Interviewer: An arginine on a beta strand sits in the middle of our site on the target, a bacterial thiol reductase thioredoxin. The binder is a nanobody of 126 residues.

The target sequence is: MFQDFDPHRPEPARESVDAMKGPAVLEFGANWCPICQGAQPLIKAALDKHPEIEHIKVEDGKGKPLGRSYKVKLWPTLIFLKDGQEVARLVRPDNGGAIAKALAEL

The starting nanobody is: QVQLQESGGGLVAAGGSLRLSCAASGNTSSINVMGWYRQAPGKERELVASIIDEIETHYADSVKGRFTISRDNAKNTVYLAMASLKPEDTAVYYCAAGSGILFVRDNRRTYEADYWGQGTQVTVSS

Computed backbone of the complex, before any changes:
């Protein structure tokens, strides 16, 4: 299910992410971020075509270690994971074609 | 179709500076990442620096602290300010641009470049 970033949900530990199996996408951002807001329709449209891919929305910010462990600098950033290992990323995606292309790597 | 035009290469003494420019023209709406690769004789082409949206930069370890990438989105132009140049920086420098997907292959990040410039020679003499 696609949903907004939840500022009250603890982010997963990096070790837990590394241990995941199957295809997943981490999305780093925040609800107040205008670029994140603009990207939401593109991200939703792309991931709705792939219900088998786990979509994890992670609120990022000062003092939050998961985004730092992935060296996330800009929002939104999508990290494409296969069995817990990053195979691609998109920084500030602005078209659905790029998202679909990255999803094909999973 | 996008065309990339480099300028600013040349011969410089070790310790010197150069500034490369690359102007993009054509249908640039599909460009998210711009950057610079270099290729020395007998070596594989390597990513030197990349920039997304004027802000997010990446540098090869060999150039960190000496090179600065910047981008003017209004002019579709990327710049590489090169300082403290060394003879090992001698190479053909290529401007490259693409959709912004950063792949991880062999523990290295690279982006898929859709467009390449013709290259500009940088030669650093001792």

How do they meet?

Designer: Every structure and every shift in binding here is a computed prediction, unconfirmed by measurement. Numbering runs sequentially along each chain, without an antibody scheme. The binder's CDR3 loop pairs with the target strand carrying that arginine, Arg89, and reaches the helix bearing target Lys101. CDR2 lies against target Lys73, Leu74, Val91 and Arg92.

Interviewer: Binder Val104, in CDR3, rests against target Glu86 and Val87 and shares a backbone hydrogen bond with Val87. Were the binder to carry V104N, how would it fare?

Designer: Likely worse than the start. No reliable bound arrangement emerges, so I can only infer that a polar amide replaces valine's nonpolar contact poorly.

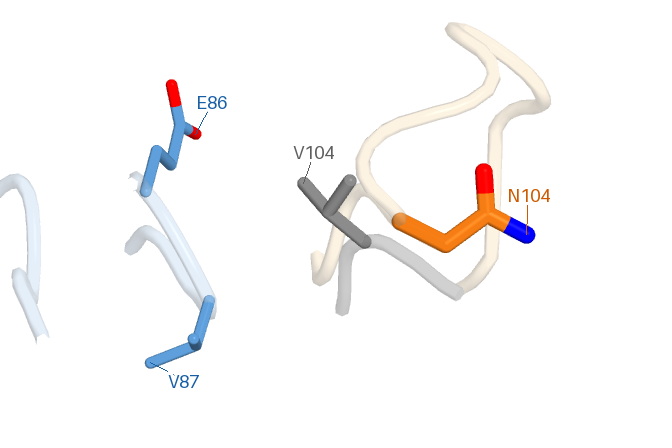
V104N is shown with the old side chain in gray, the new one in orange, and target Glu86 and Val87 in blue. The close-ups each come from a single predicted structure, whose polar contacts are dashed; only those that persist from model to model count as bonds in the text.

Interviewer: Binder Glu112, also in CDR3, forms a salt bridge with target Lys101. Suppose E112Q were introduced. What would happen?

Designer: Binding is predicted to weaken, and the binder's placement becomes uncertain. Glutamine has a similar shape but no charge, which suggests that the charge matters.

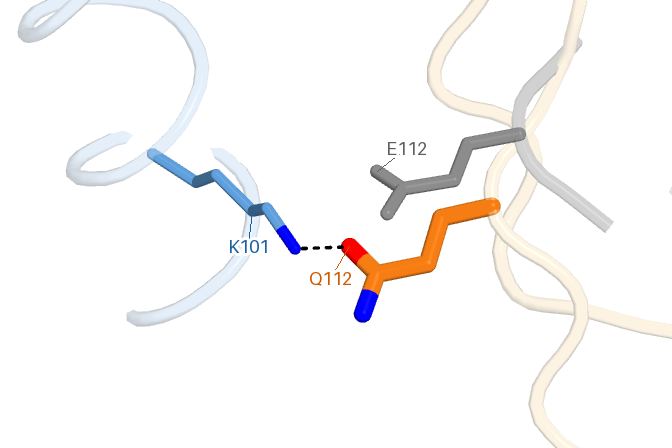
E112Q is shown beside target Lys101.

Interviewer: Binder Glu56, in CDR2, touches target Lys73, Leu74 and Val91. Binder Arg109, in CDR3, pairs with target Glu86 but lies near the like charge of Arg89. How do E56A and R109E together affect the bound state?

Designer: Its predicted stability is about the same, so neither is kept. Ala56 touches only target Leu74, while Glu109 pairs with Arg89 and sits near the like charge of Glu86. One attraction and one repulsion may simply have traded places, though the two changes cannot be separated.

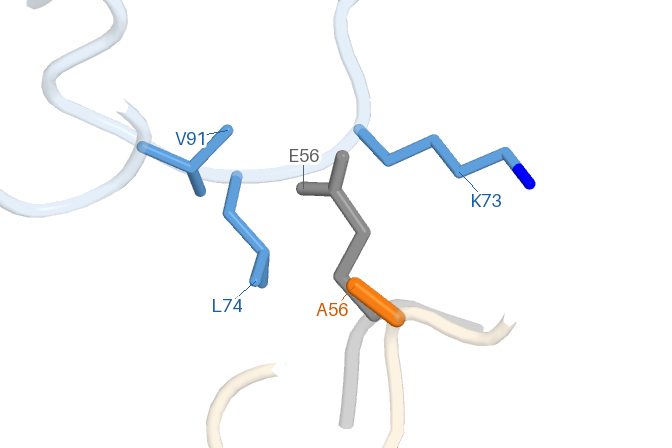
E56A is shown with target Lys73, Leu74 and Val91.

Interviewer: Binder Leu102, in CDR3, lies against target Arg89, and their backbones share a hydrogen bond. True or false: L102D would cost some binding.

Designer: True, a loss is predicted, with no dependable pose. Aspartate might seem a natural partner for arginine, but it is a poor strand former and may unsettle the backbone pairing.

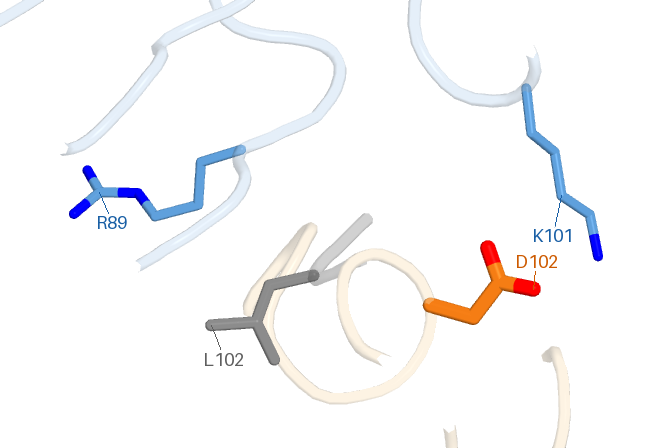
L102D is laid onto the earlier design's pose, with target Arg89 and Lys101.

Interviewer: Binder Ile101, in CDR3, sits between strand and helix, touching target Leu90, Ala98 and Lys101. Does I101L lose or gain affinity?

Designer: It gains predicted affinity and becomes the running best. Leu101 keeps target Leu90 and Lys101 and reaches Ala102 in place of Ala98, while binder Glu56 loses contact with target Val91. Leucine branches farther from the backbone, which probably suits this nonpolar groove.

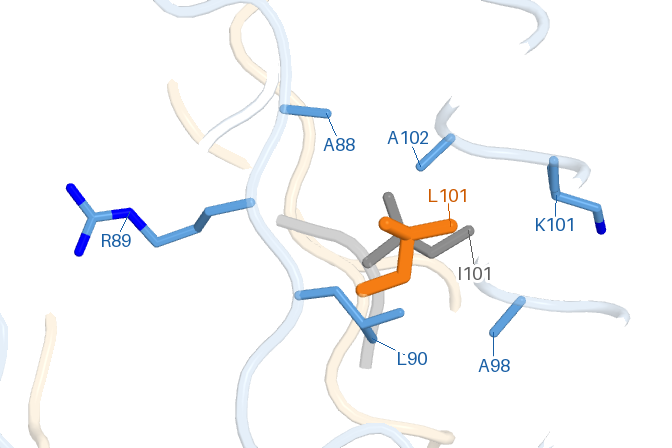
I101L is shown among target Leu90, Ala98, Lys101 and Ala102.

Interviewer: Back to binder Val104, against target Glu86 and Val87. How would V104W fare relative to the running best?

Designer: It is expected to bind worse. The model cannot place this variant with confidence, but the indole ring may be too bulky beside the paired strands.

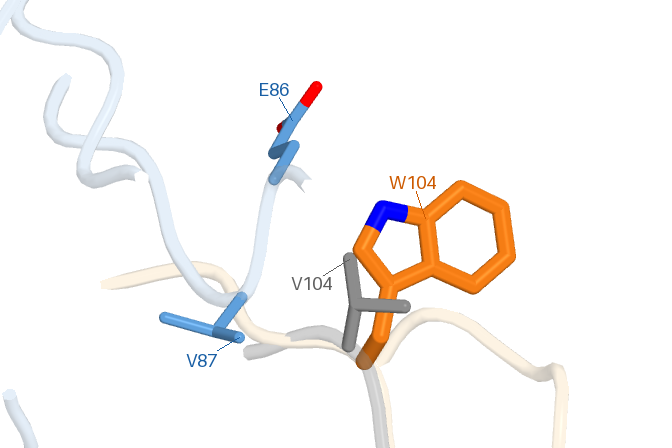
V104W is shown with target Glu86 and Val87.

Interviewer: Binder Phe103, in CDR3, now contacts target Ala88 and Glu105. Suppose the change is F103A?

Designer: Predicted binding falls sharply, and no trustworthy pose remains. The ring presumably fills space between the target's strand and helix that a methyl group leaves empty.

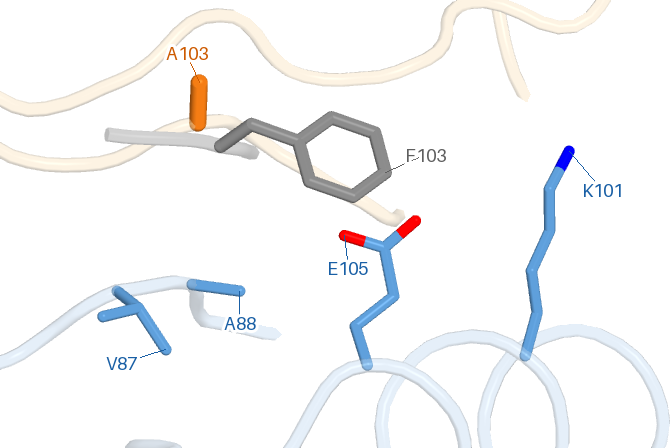
F103A is shown with target Val87, Ala88, Lys101 and Glu105.

Interviewer: In the running best, binder Arg109 sits near target Arg89 without its earlier salt bridge, and binder Tyr111, also in CDR3, has no lasting target contact. How would you characterise the impact of R109W with Y111F?

Designer: The modelled bound state is greatly stabilised, and both changes are carried forward. Trp109 lies against target Arg89, while Phe111 still makes no lasting contact. Binder Glu56 leaves target Lys73 and forms a salt bridge with Arg89, and binder Asp53 and Ile55 pick up target Leu74 and Lys73, respectively. Binder Leu101 loses its packing against target Lys101, as does binder Leu102 against Arg89.

Replacing a repelling charge with an aromatic face plausibly suits the arginine, but neither change appears alone, so the credit belongs to the pair.

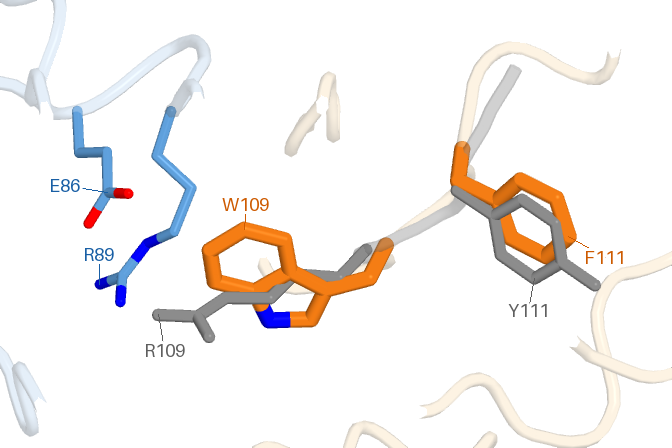
R109W and Y111F are shown with target Glu86 and Arg89.

Interviewer: Binder Ile55, in CDR2, touches target Lys73 and Leu74, and binder Leu101 touches target Leu90 and Ala102. True or false: I55V with L101I would cost binding.

Designer: True, and the predicted loss is large. Val55 no longer reaches target Lys73, and Ile101 trades target Ala102 for Ala98 and Lys101. Binder Asp53 loses target Leu74, and binder Gly100 loses its backbone hydrogen bond to target Val91, although Asn32 in CDR1 gains one there. Both loops may sit less snugly, but this step cannot divide the blame.

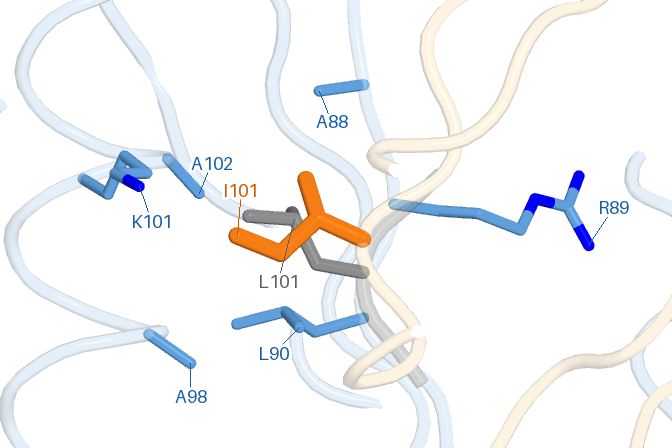
L101I is shown among target Leu90, Ala98, Lys101 and Ala102.

Interviewer: Binder Val104 still lies against target Glu86 and Val87. Does V104L lose or gain affinity?

Designer: Neither, by the prediction, so valine stays. Leu104 keeps the backbone bond to target Val87 but loses the side-chain packing. Given asparagine and tryptophan, I infer that moderate size and nonpolar character matter more than those exact contacts.

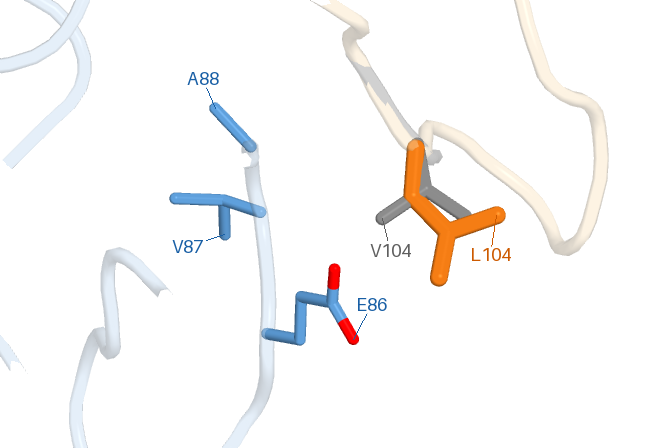
V104L is shown with target Glu86, Val87 and Ala88.

Interviewer: Binder Asp53, in CDR2, touches target Leu74 and forms a salt bridge with Arg92. Were the binder to carry D53N, how would it fare?

Designer: Likely far worse than the running best, with no well-defined complex predicted. Asparagine nearly matches aspartate in shape, so the lost charge pairing is the probable cause.

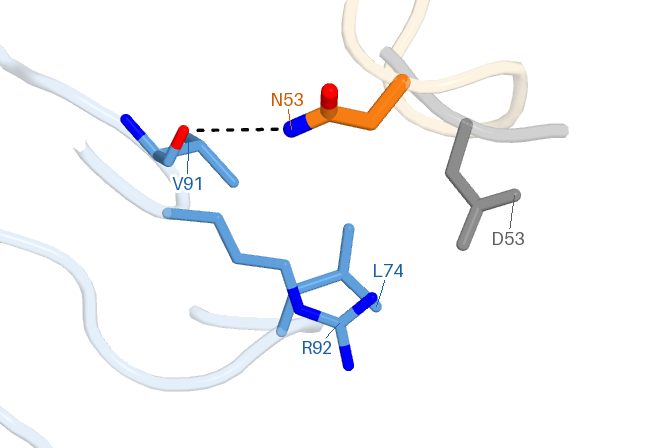
D53N is shown with target Leu74, Val91 and Arg92.

Interviewer: Binder Glu112 both leans on target Lys101 and pairs with its charge. Suppose E112D were introduced?

Designer: Binding is predicted to improve, making this the running best. Asp112 keeps both interactions, and binder Leu101 regains contact with target Lys101. Unlike glutamine, aspartate preserves the charge, and its shorter side chain may hold the lysine in a more useful position.

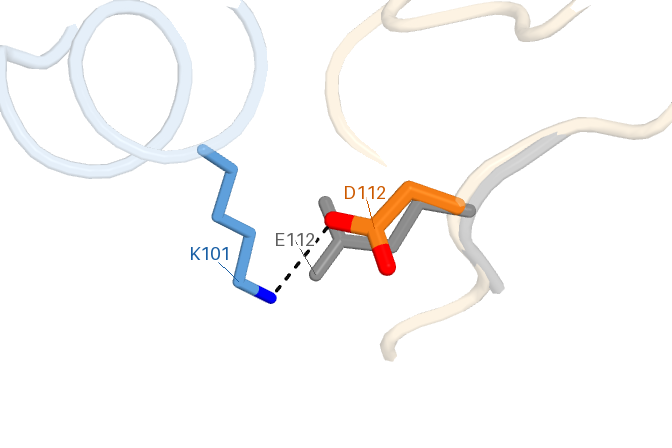
E112D is shown beside target Lys101.

Interviewer: Binder Leu101 now touches target Leu90, Lys101 and Ala102. What does L101I alone do to the bound state?

Designer: It strongly destabilises it in the model. Ile101 again contacts target Ala98 instead of Ala102. Binder Asn32 gains a hydrogen bond to target Val91 and binder Phe103 reaches target Ala88, but CDR2 gives up contacts: Ile52 and Asp53 lose target Leu74, and Ile55 loses target Lys73. Branching at this one position seems to affect how the whole binder sits, and could explain the earlier paired loss without I55V.

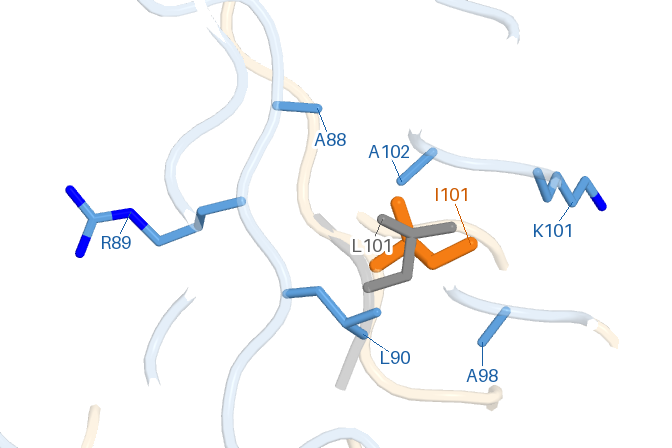
L101I is shown with target Leu90, Ala98, Lys101 and Ala102.

Interviewer: Binder Ser99, in CDR3, only grazes target Leu90, Val91, Asn95 and Ala98. True or false: S99M would cost binding.

Designer: True, computed binding drops. Met99 merely brushes the first three, while binder Asn32 gains a hydrogen bond to target Val91 and binder Phe103 touches target Ala88. These contacts do not explain the loss.

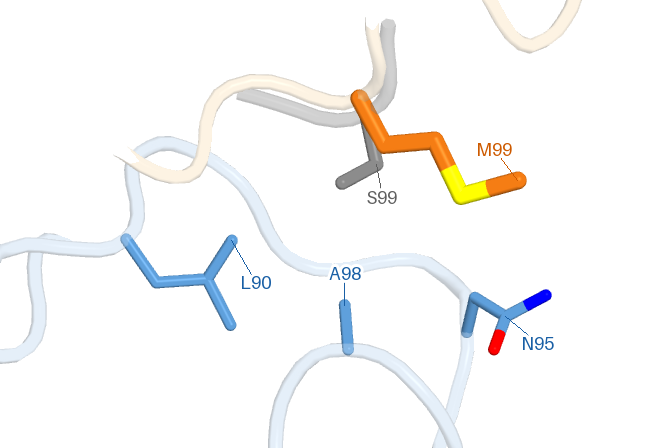
S99M is shown with target Leu90, Asn95 and Ala98.

Interviewer: Binder Ile52, in CDR2, rests on target Leu74 and Val91, and binder Val104 on target Glu86 and Val87. Does I52L with V104T lose or gain affinity?

Designer: It loses a great deal of predicted affinity. Leu52 keeps only target Val91, Thr104 retains all of valine's contacts, and binder Phe103 gains target Ala88. The lost Leu74 contact, threonine's polar hydroxyl, or both could be responsible.

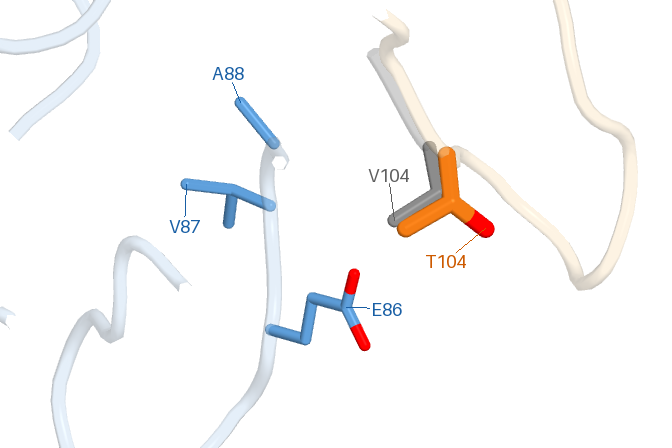
V104T is shown with target Glu86, Val87 and Ala88.

Interviewer: In CDR3, Gly100 shares a backbone hydrogen bond with target Val91, and Phe103 lies against target Glu105. How would a binder carrying G100S and F103L fare?

Designer: Far worse, the prediction says. Ser100 touches target Val91 and hydrogen bonds to its backbone, but the bond between the two backbones is gone. Leu103 still touches target Glu105, which gains a salt bridge with binder Arg105. Binder Asp53 loses target Leu74, and binder Val104 loses target Glu86. Serine may crowd the strand pairing, or leucine may replace the ring poorly; this step cannot say which.

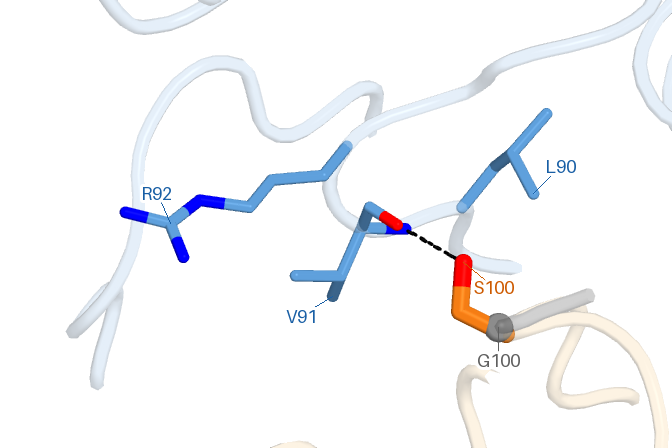
G100S is shown with target Leu90, Val91 and Arg92.

Interviewer: Binder Leu102 now holds target Arg89 only through their backbone bond. Suppose L102D were introduced in this setting?

Designer: Binding is expected to weaken severely, again without a reliable pose. With no steady side-chain contact to lose, the likelier causes are disturbed strand pairing or a poorly accommodated charge.

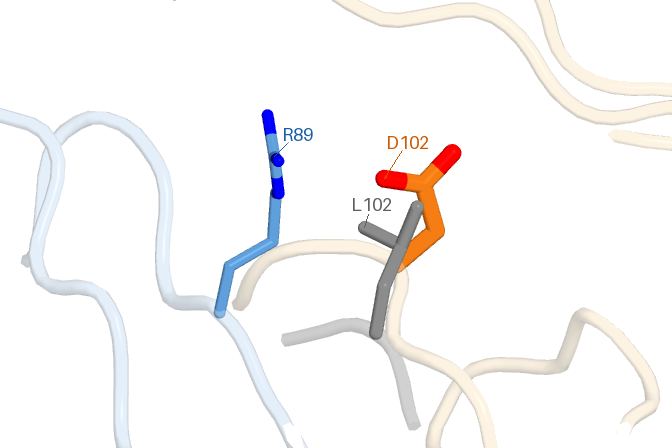
L102D is laid onto the earlier design's pose, beside target Arg89.

Interviewer: Which design is best overall?

Designer: The one carrying I101L, R109W, Y111F and E112D. It is predicted to bind far better than the start, with a confidently modelled interface.

Its sequence is: QVQLQESGGGLVAAGGSLRLSCAASGNTSSINVMGWYRQAPGKERELVASIIDEIETHYADSVKGRFTISRDNAKNTVYLAMASLKPEDTAVYYCAAGSGLLFVRDNRWTFDADYWGQGTQVTVSS

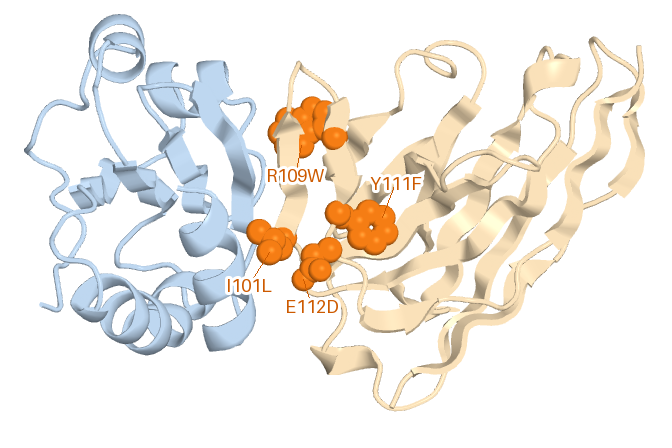
The whole final complex is shown with the target in pale blue, the binder in pale orange, and the side chains that differ from the start as orange spheres.

Interviewer: What does this target want from a binder?

Designer: The predictions favor a CDR3 that pairs with the target's strand, with binder Gly100, Leu102 and Val104 bonding to the backbones of target Val91, Arg89 and Val87. Along that stretch of the binder they favor leucine at 101 for the groove, phenylalanine at 103 against the helix, and valine or leucine at 104.

They also favor acids facing the target's basic residues: binder Asp53 with target Arg92, and aspartate over glutamate at binder 112 with target Lys101. Target Arg89 is met by binder Glu56 and Trp109, though tryptophan's benefit is seen only alongside Phe111. Binder Ile52 and Ile55 provide nonpolar cover for target Leu74.

On the binder, the predictions argue against neutral amides at 53 or 112, methionine at 99, isoleucine at 101, aspartate at 102, alanine at 103, and asparagine or tryptophan at 104.